# Side-chain substitutions in a minibinder against GTP diphosphokinase

The target was GTP diphosphokinase, an enzyme of the family that makes the bacterial stress signal (p)ppGpp, and the sequence used may represent one domain of it. The binding site lay mostly on helices, where leucines and aromatic rings formed a nonpolar surface interspersed with charged and polar side chains.

Target sequence: MARSQENHQKTIDPIIGKLKPKGIGLELDKIKITDLSNCRYSKRLLTKLMLVNKISKKKVDLNKIKKAIYFAKKYHGRQKRETGELYYSHPLEVAYMISDYLFRTDIIVTSILHDCIEDTLLTKEMIIQEFGHKIANQVEDLTRVKNDKKISAAEMVKILYQQQKQELLLIKLFDRLHNIQTVGAKPPEKGWRTILETLQVFLTVATYLKIPNVTGQLRTHCLNIIANYKKLNLYNNNAV

The binder was a 74-residue protein of two helices joined by a loop.

Starting sequence: MDKEKLIKLESERIKALDKLEEVNDKVQRMFGNSGGKKGPPIPEKTFNESMAEVKKAFDEVRRLLEEIVKEEAK

Folding the sequences together gives this model.
């Protein structure tokens, strides 16, 4: 047993509240260097953003983005995707994809945090405190609870479309694009609903926004899943 | 398993999938033409009607796939 680290954990002091960082930026920088270098999703995203920063006139704030990654990892915790991966990998991949289209700190941070109000104990007020009102309002706009009622992903996209919130629409489209890649791991009824919603709403909005790469990928995933149904969990439910 | 029934079901599935693609292309052209011009979003009624048309075609494909899976499991 690694004496220095593991033995200290055996005698963990119940002062966990005192262990919370005060100078969050300073402590996050120390923790992020160690933790983030060992996380493949964080390393993949940050490496890309650092390289783009070197060649782009417009820069993103890497420290704020590292802070967002820390918050997503902390608050999603042990939550899992249907594939068994830790859930926080999902918003990091969404942020990775959208950074090719919108290279902005607020959009990347919003992408990283986009499920946190809906799925975790992280509140809008906490996001205001740590990231400011703009990011907090954007994350809230992406949250599927409206008027104390959860709405479908398709209804959310319809609302954002009618409100012409194109930047948030783009986040939702990449959110769906990432999720559709693993739709075969979903329970059958949820998987079929996901495919239908993608064809009904997400593909149509992507076409409207004239982003043919996303349009093509969404169409290809959906139609390939339907055409190759025997290879997918969606259709094996009755065979097992 | 009834192999003649499976062949017929697969033929119907191919036709249903072609119909779904046709409906989807029609809807995408409608929204793509609208989005290429400055102006308000497509009316909600037209949006909902388009979504219903896609759902009808999708539901037929799904029905046939489920019948094929049941027949193959026999």
């Amino acid at each position: 047993m690694a004496r220095s680290q593991e033995n200290h954990q055996k005698t963990i002091d119940p002062i966990i509240g005192k262990l919370k960082p005060k100078g969050i930026g300073l402590e996050l920088d120390k923790i992020k260097i160690t933790d983030l270098s060992n996380c493949r999703y964080s390393k993949r995203l940050l490496t890309k953003l650092m390289l783009v920063n070197k060649i782009s006139k417009k820069k993103v704030d890497l420290n704020k983005i590292k802070k967002a990654i820390y918050f997503a990892k902390k608050y999603h915790g042990r939550q899992k995707r249907e594939t068994g991966e830790l859930y926080y990998s999902h918003p990091l991949e969404v942020a990775y994809m959208i950074s090719d289209y919108l290279f902005r700190t607020d959009i990347i941070v919003t992408s990283i945090l986009h499920d946190c109000i809906e799925d975790t104990l992280l509140t809008k007020e906490m996001i205001i405190q740590e990231f400011g009102h703009k990011i907090a309002n954007q994350v809230e706009d992406l949250t599927r609870v409206k008027n104390d009622k959860k709405i479908s992903a398709a209804e959310m996209v319809k609302i954002l479309y009618q409100q012409q919130k194109q930047e948030l629409l783009l986040i939702k489209l990449f959110d769906r694009l990432h999720n559709i890649q693993t739709v075969g791991a979903k329970p059958p009824e949820k998987g079929w609903r996901t495919i239908l919603e993608t064809l009904q709403v997400f593909l149509t909005v992507a076409t409207y926004l004239k982003i043919p790469n996303v349009t093509g990928q969404l169409r290809t995933h959906c139609l390939n899943i339907i055409a190759n149904y025997k290879k997918l969990n969606l259709y094996n439910n009755n065979a097992v | 398993m009834d192999k003649e029934k499976l062949i017929k079901l697969e033929s119907e599935r191919i036709k249903a999938l072609d119909k779904l693609e046709e409906v989807n292309d029609k809807v995408q052209r409608m929204f793509g033409n609208s989005g290429g011009k400055k102006g308000p979003p497509i009316p909600e009624k037209t949006f909902n009607e388009s979504m219903a048309e896609v759902k009808k075609a999708f539901d037929e494909v799904r029905r046939l796939l489920e019948e094929i899976v049941k027949e193959e499991a026999k």

All structures and binding outcomes here are in silico predictions from a model's assessment of the interface, not measurements. Each mutant was compared with its parent, the best design up to that point.

## The loop and the second helix

Lys37Gly, in the binder's loop, gave a predicted gain over the starting design. The lysine had made no steady contact, whereas the glycine backbone hydrogen-bonded to the target's Gln166 and to the backbone of its Tyr208. Binder Ser34 also settled against that tyrosine, and binder Val27 and Phe47 against target Thr204. Glycine allows backbone angles that are costly for other residues, which may have helped the loop approach the target. The substitution was carried forward.

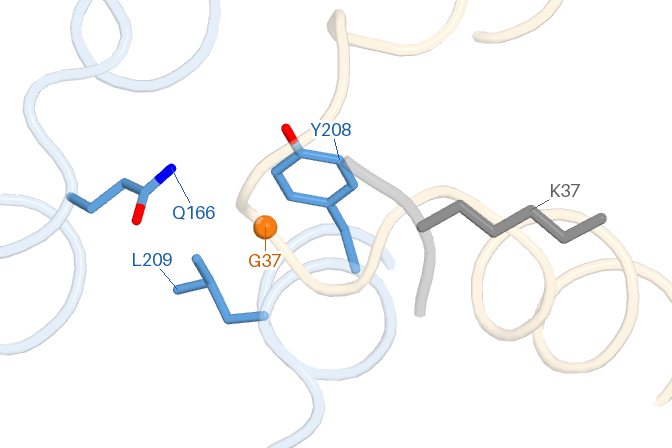
Lys37Gly near target Gln166, Tyr208 and Leu209, with the old binder laid onto the new pose, the old side chain in gray, the new residue in orange and the target's residues in blue. Each close-up shows one of several predicted models, with close polar atoms joined by dashes; the text follows the consensus of the predictions, so the two can differ.

Leu65Ile, in the second helix, improved predicted binding. Leucine had rested against the target's Trp192 and Tyr229, and isoleucine kept both while also reaching Tyr235. Binder Glu66 gained a hydrogen bond to Tyr235, and binder Val69 packed against it. Isoleucine is the same size as leucine but branches closer to the backbone, so the gain probably came from shape. This mutant became the parent.

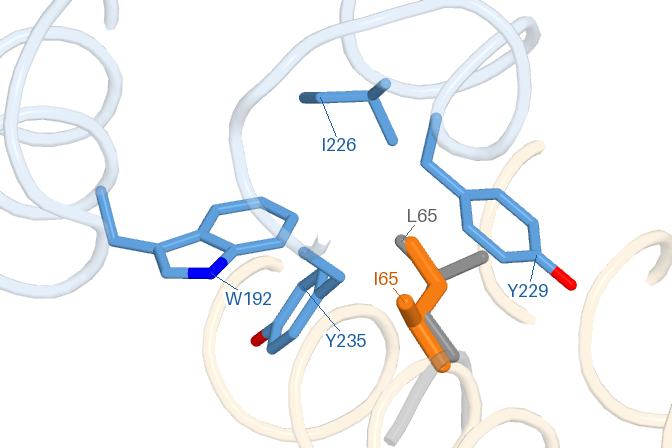
Leu65Ile among target Trp192, Ile226, Tyr229 and Tyr235.

Arg13Ile with Arg62Trp, one substitution in each helix, caused a large predicted loss. In the parent, Arg13 lay against target Tyr229, while Arg62 formed a salt bridge with target Glu189 and leaned on Trp192. Neither replacement carried a positive charge. The mutant could not be placed reliably on the target, so its contacts were unknown, and the loss could not be assigned to either change.

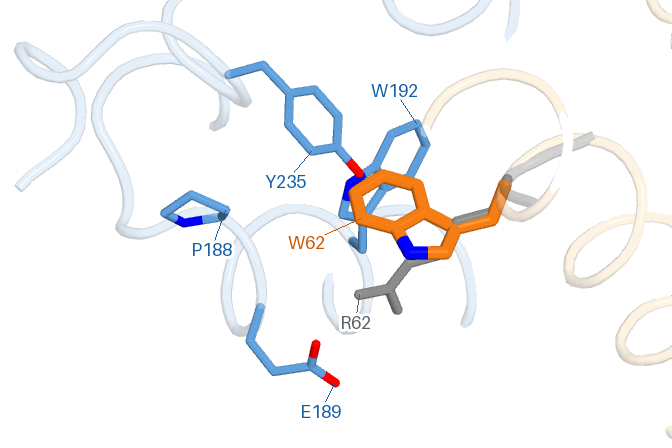
Arg62Trp laid onto the parent's pose, beside target Pro188, Glu189, Trp192 and Tyr235.

Ile65Glu underperformed the parent in silico by a wide margin. Isoleucine had nestled among the target's Trp192, Tyr229 and Tyr235, and no dependable complex emerged with glutamate. Since leucine and isoleucine were both accommodated here, a likely cause was the cost of stripping water from a carboxylate to put it among aromatic rings.

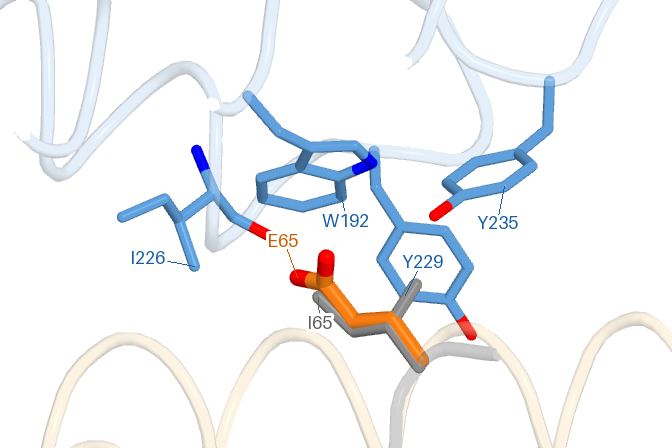
Ile65Glu superimposed on the parent's pose, with target Trp192, Ile226, Tyr229 and Tyr235.

Pro40Thr in the loop, together with Glu44Tyr early in the second helix, reduced predicted binding. Threonine preserved proline's backbone hydrogen bond to target Tyr208. Glu44 had only grazed target Gln162, and tyrosine did little more, brushing Gln162 and Lys158. The missing contacts lay elsewhere: binder Gln28 and Asn48 lost their hydrogen bonds to target Arg219 and Lys158, respectively, and binder Val69 left target Tyr229. The pair may have shifted how the binder sat, but the local contacts did not show how.

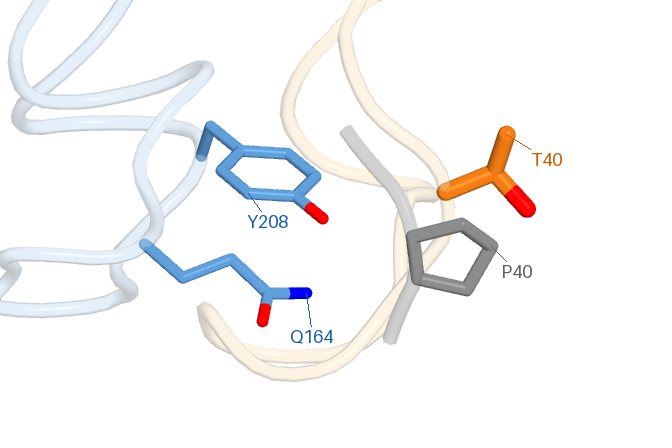
Pro40Thr next to target Gln164 and Tyr208.

## Polar and charged contacts along both helices

Glu21His and Asn24Glu, both in the first helix, together reduced predicted binding sharply. The parent's Glu21 touched target Leu223, and its Asn24 touched target Leu203. The mutant's placement was too uncertain to interpret. A new charge beside Leu203 may have been unfavorable, although removing the glutamate at position 21 could have mattered as much.

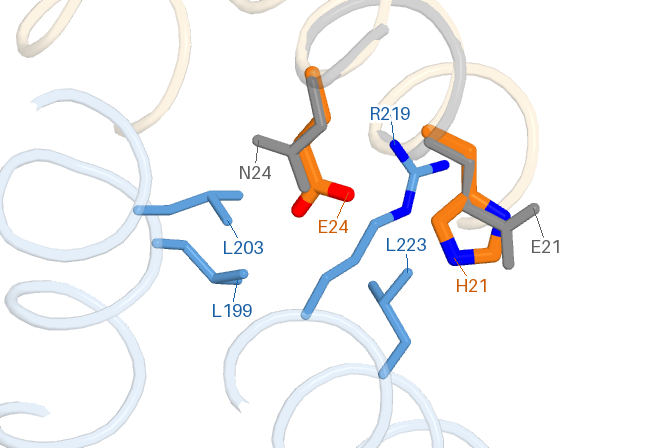
Asn24Glu and Glu21His laid onto the parent's pose, facing target Leu199, Leu203, Arg219 and Leu223.

Combining Arg13Trp with Pro41Tyr also produced a large predicted loss. Binder Arg13 had lain along target Tyr229, and Pro41 in the loop had fitted against target Tyr161 and Gln164. No trustworthy arrangement was found with the two aromatic replacements. Crowding at either site, or loss of proline's hold on the loop's shape, could explain the result.

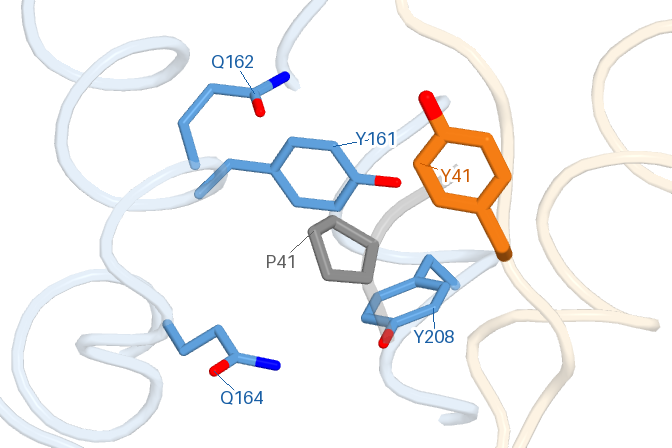
Pro41Tyr overlaid on the parent's pose, near target Tyr161, Gln162, Gln164 and Tyr208.

The mutant carrying Glu10Tyr and Arg62Met fell far below the parent in silico. Binder Glu10, early in the first helix, had hydrogen-bonded to target Tyr229 and paired with Lys230, while binder Arg62 had paired with target Glu189. The mutant had no well-defined binding mode. Tyrosine can hydrogen-bond and methionine can pack against a ring, but neither can form a salt bridge, which plausibly accounted for the loss.

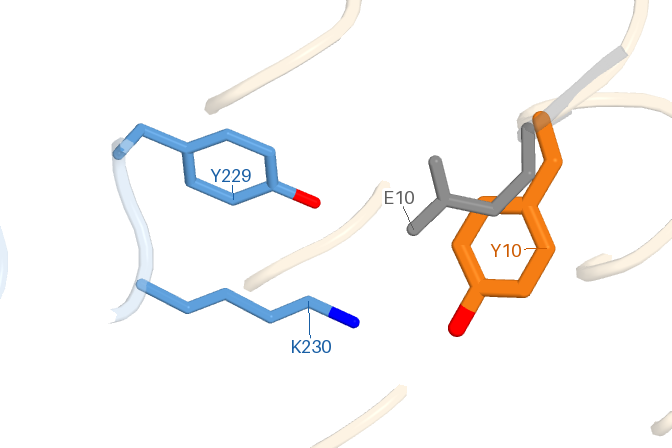
Glu10Tyr laid onto the parent's pose, beside target Tyr229 and Lys230.

With Lys55Asn and Glu72Ile, both in the second helix, predicted binding was greatly reduced. The parent's Lys55 rested on target Leu196, a reminder that lysine's long carbon chain can serve as a nonpolar surface, and its Glu72 formed a salt bridge with target Lys230. The mutant could not be positioned with any certainty. Asparagine's shorter reach, isoleucine's lack of charge, or both may have been responsible.

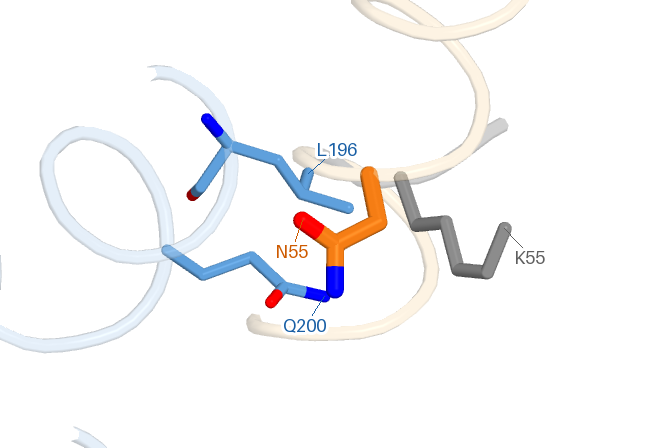
Lys55Asn superimposed on the parent's pose, with target Leu196 and Gln200.

Glu10Phe plus Glu21Tyr led to a large predicted loss. These substitutions put aromatic rings in place of first-helix glutamates, one of which had engaged target Tyr229 and Lys230, and the other Leu223. No reliable complex was obtained. Lost charge and added bulk were both possible causes, and this mutant alone could not separate them.

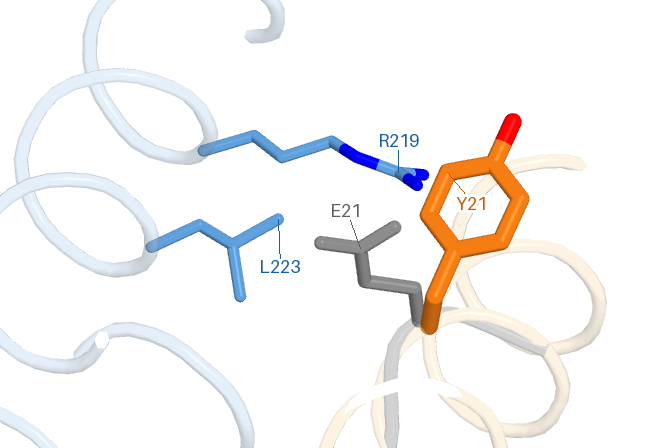
Glu21Tyr overlaid on the parent's pose, near target Arg219 and Leu223.

## The central helix of the site and the nearby loop

Gln28Leu with Met51Phe, one in each helix, underperformed in silico. Leucine kept glutamine's packing against target Leu203 and Thr207 but could not make its hydrogen bond to Arg219. Phenylalanine reproduced methionine's contacts with target Lys158, Gln200 and Val201. Elsewhere, binder Phe58 reached target Leu199, while binder Asn48 lost its hydrogen bond to target Lys158. The added nonpolar surface apparently did not repay the lost polar contacts.

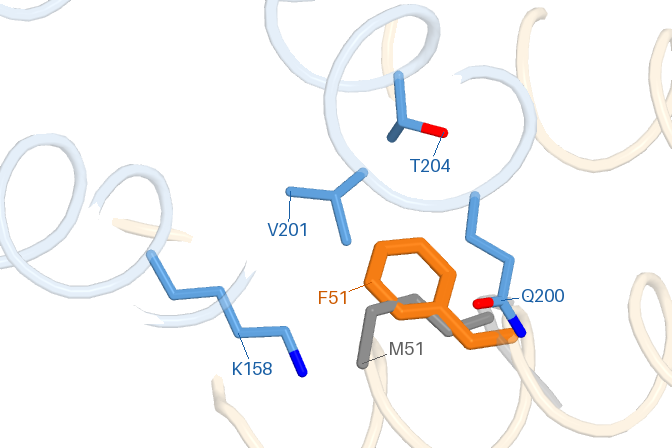
Met51Phe against target Lys158, Gln200, Val201 and Thr204.

Gly37Tyr and Lys38Val, neighbors in the loop, left predicted binding essentially unchanged. Tyrosine gave up glycine's backbone hydrogen bonds to target Gln166 and Tyr208 and only skimmed Lys210. Valine, however, packed against target Tyr208 and Leu209, where lysine had hardly reached Tyr208. Binder Glu10, Gln28 and Phe47 also lost their respective interactions with target Lys230, Arg219 and Val205. Valine's packing may have compensated, though the contacts did not fully explain the even result. The parent was retained.

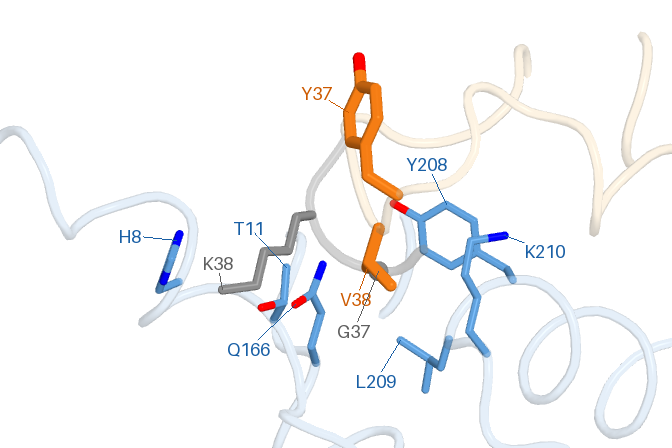
Lys38Val and Gly37Tyr with target His8, Thr11, Gln166, Tyr208, Leu209 and Lys210.

## Around the target's aromatic cluster

Glu10Phe on its own brought a large predicted loss. Phenylalanine could offer neither glutamate's hydrogen bond to target Tyr229 nor its salt bridge with Lys230, and the mutant had no credible placement. This change was therefore damaging even without Glu21Tyr. Because the preceding loop mutant had lost the same salt bridge at no net cost, the missing hydrogen bond or the ring's bulk probably contributed too.

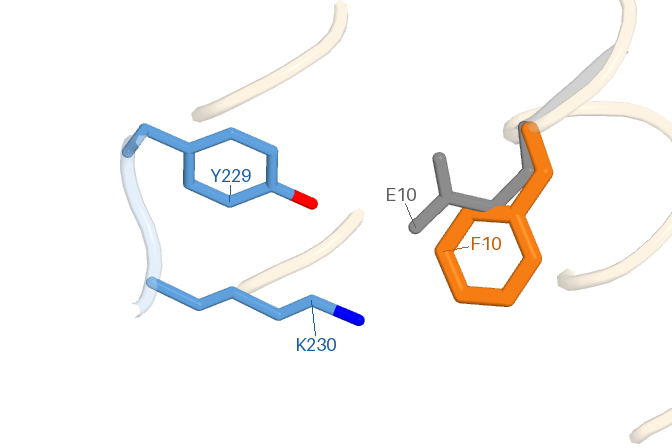
Glu10Phe laid onto the parent's pose, beside target Tyr229 and Lys230.

Arg62Leu, in the second helix, strongly reduced predicted binding. Arginine had both paired with target Glu189 and lain against Trp192, and with leucine the complex could not be modelled reliably. This single substitution suggested that the position needed arginine's reach and charge, a reading consistent with the double mutants that had put tryptophan or methionine there.

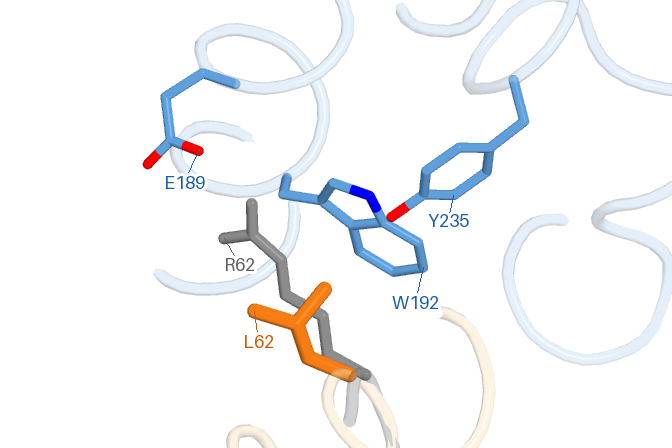
Arg62Leu superimposed on the parent's pose, with target Glu189, Trp192 and Tyr235.

Val69Lys, farther along that helix, heavily underperformed in silico. Valine had sat against target Tyr229 and Tyr235, and the lysine mutant yielded no dependable contacts. Lysine can interact favorably with aromatic rings, but here a long, charged side chain probably fitted poorly in the space that compact valine had filled.

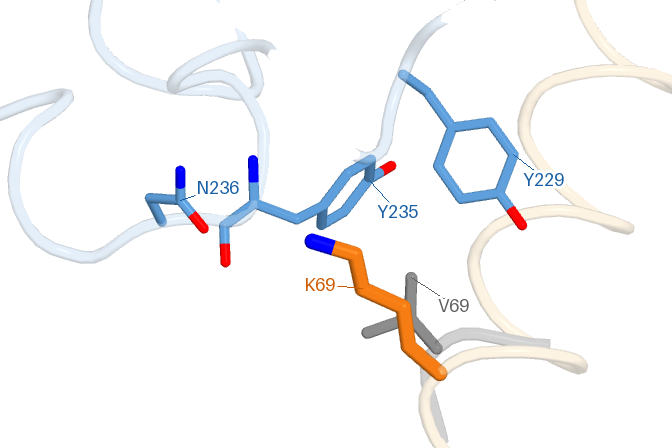
Val69Lys overlaid on the parent's pose, near target Tyr229, Tyr235 and Asn236.

## The target's leucine patch and the edge of the loop

Asn24Leu in the first helix, combined with Ile42Leu in the loop, outperformed the parent in silico. Asparagine had touched only target Leu203, whereas leucine packed against Leu199, Leu203, Arg219 and Leu223. Binder position 42 kept its backbone hydrogen bond to target Tyr161. In addition, binder Glu21 gained a salt bridge with target Arg219, binder Gln28 a hydrogen bond to target Thr207, and binder Pro41 a contact with target Gln162, although binder Leu17 left target Ile226. Covering the leucine patch was a plausible source of the gain, but neither substitution was tested alone. Both were carried forward.

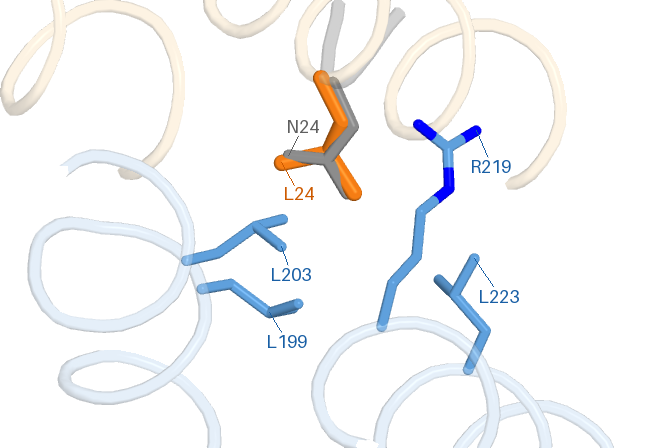
Asn24Leu among target Leu199, Leu203, Arg219 and Leu223.

Leu24Phe gave a predicted loss against this new parent. The ring touched the same target residues as leucine, and binder Phe58 gained contact with target Leu199. One helical turn from position 24, however, binder Gln28 lost both its packing against target Leu203 and its hydrogen bond to Thr207. The larger, more rigid side chain may have displaced its neighbor, suggesting that size mattered here as well as hydrophobicity.

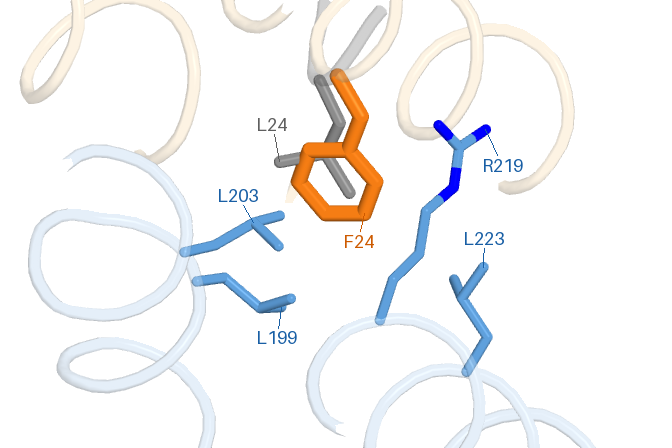
Leu24Phe facing target Leu199, Leu203, Arg219 and Leu223.

With Gly36Lys, in the loop, predicted binding stayed about the same. Glycine had made only glancing contact with target Tyr208, Leu209 and Lys210, while lysine packed against Lys210. Any benefit from that packing may have been offset by bringing like charges together. The substitution was not kept.

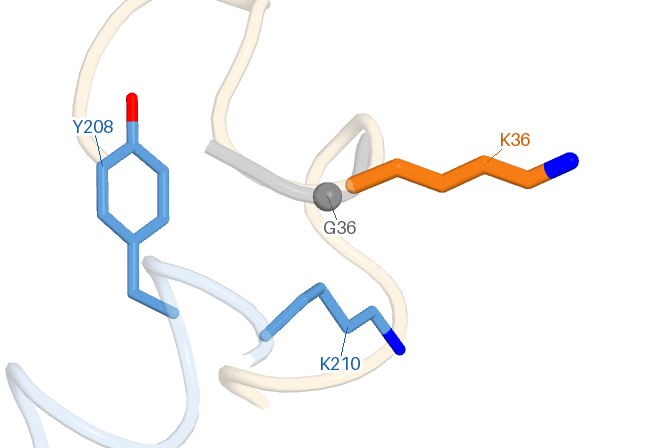
Gly36Lys beside target Tyr208 and Lys210.

## The interface as a whole

The best design in the series carried Asn24Leu, Lys37Gly, Ile42Leu and Leu65Ile. It far outperformed the starting design in silico, and its interface was predicted with confidence.

Final sequence: MDKEKLIKLESERIKALDKLEEVLDKVQRMFGNSGGGKGPPLPEKTFNESMAEVKKAFDEVRRLIEEIVKEEAK

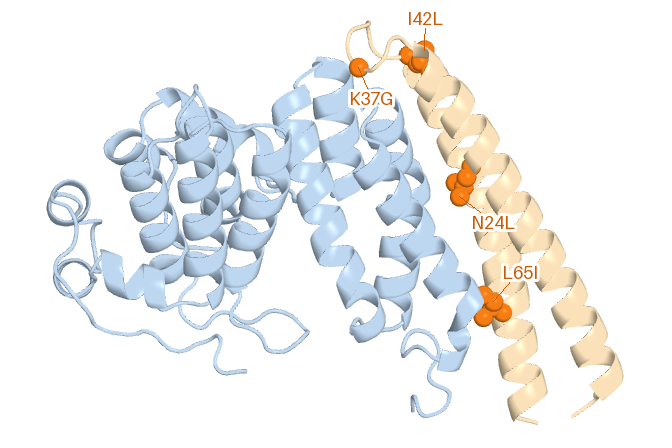
The whole final complex, with the target in pale blue, the binder in pale orange and the side chains that differ from the start as orange spheres.

The predictions favored well-fitted aliphatic side chains on the target's nonpolar patches: binder Leu24 on the leucines, and binder Ile65 and Val69 on the aromatic cluster. Binder Phe31, Phe47, Met51, Val54 and Phe58 supplied much of the remaining modelled packing, though none was varied alone.

Around this packing, the predictions favored complementary charges, most clearly binder Glu10 opposite target Lys230 and binder Arg62 opposite target Glu189. Support for the binder's Arg13, Glu21, Gln28, Lys55 and Glu72 was less direct, since it came from double mutants. In the loop, Gly37 was preferred to lysine and allowed backbone hydrogen bonds, although tyrosine there, paired with Val38, did about as well.

The changes to avoid, by these predictions, were a charge at binder position 65 or 69, a nonpolar replacement for Glu10 or Arg62, and a bulky ring at position 24, where leucine already fitted.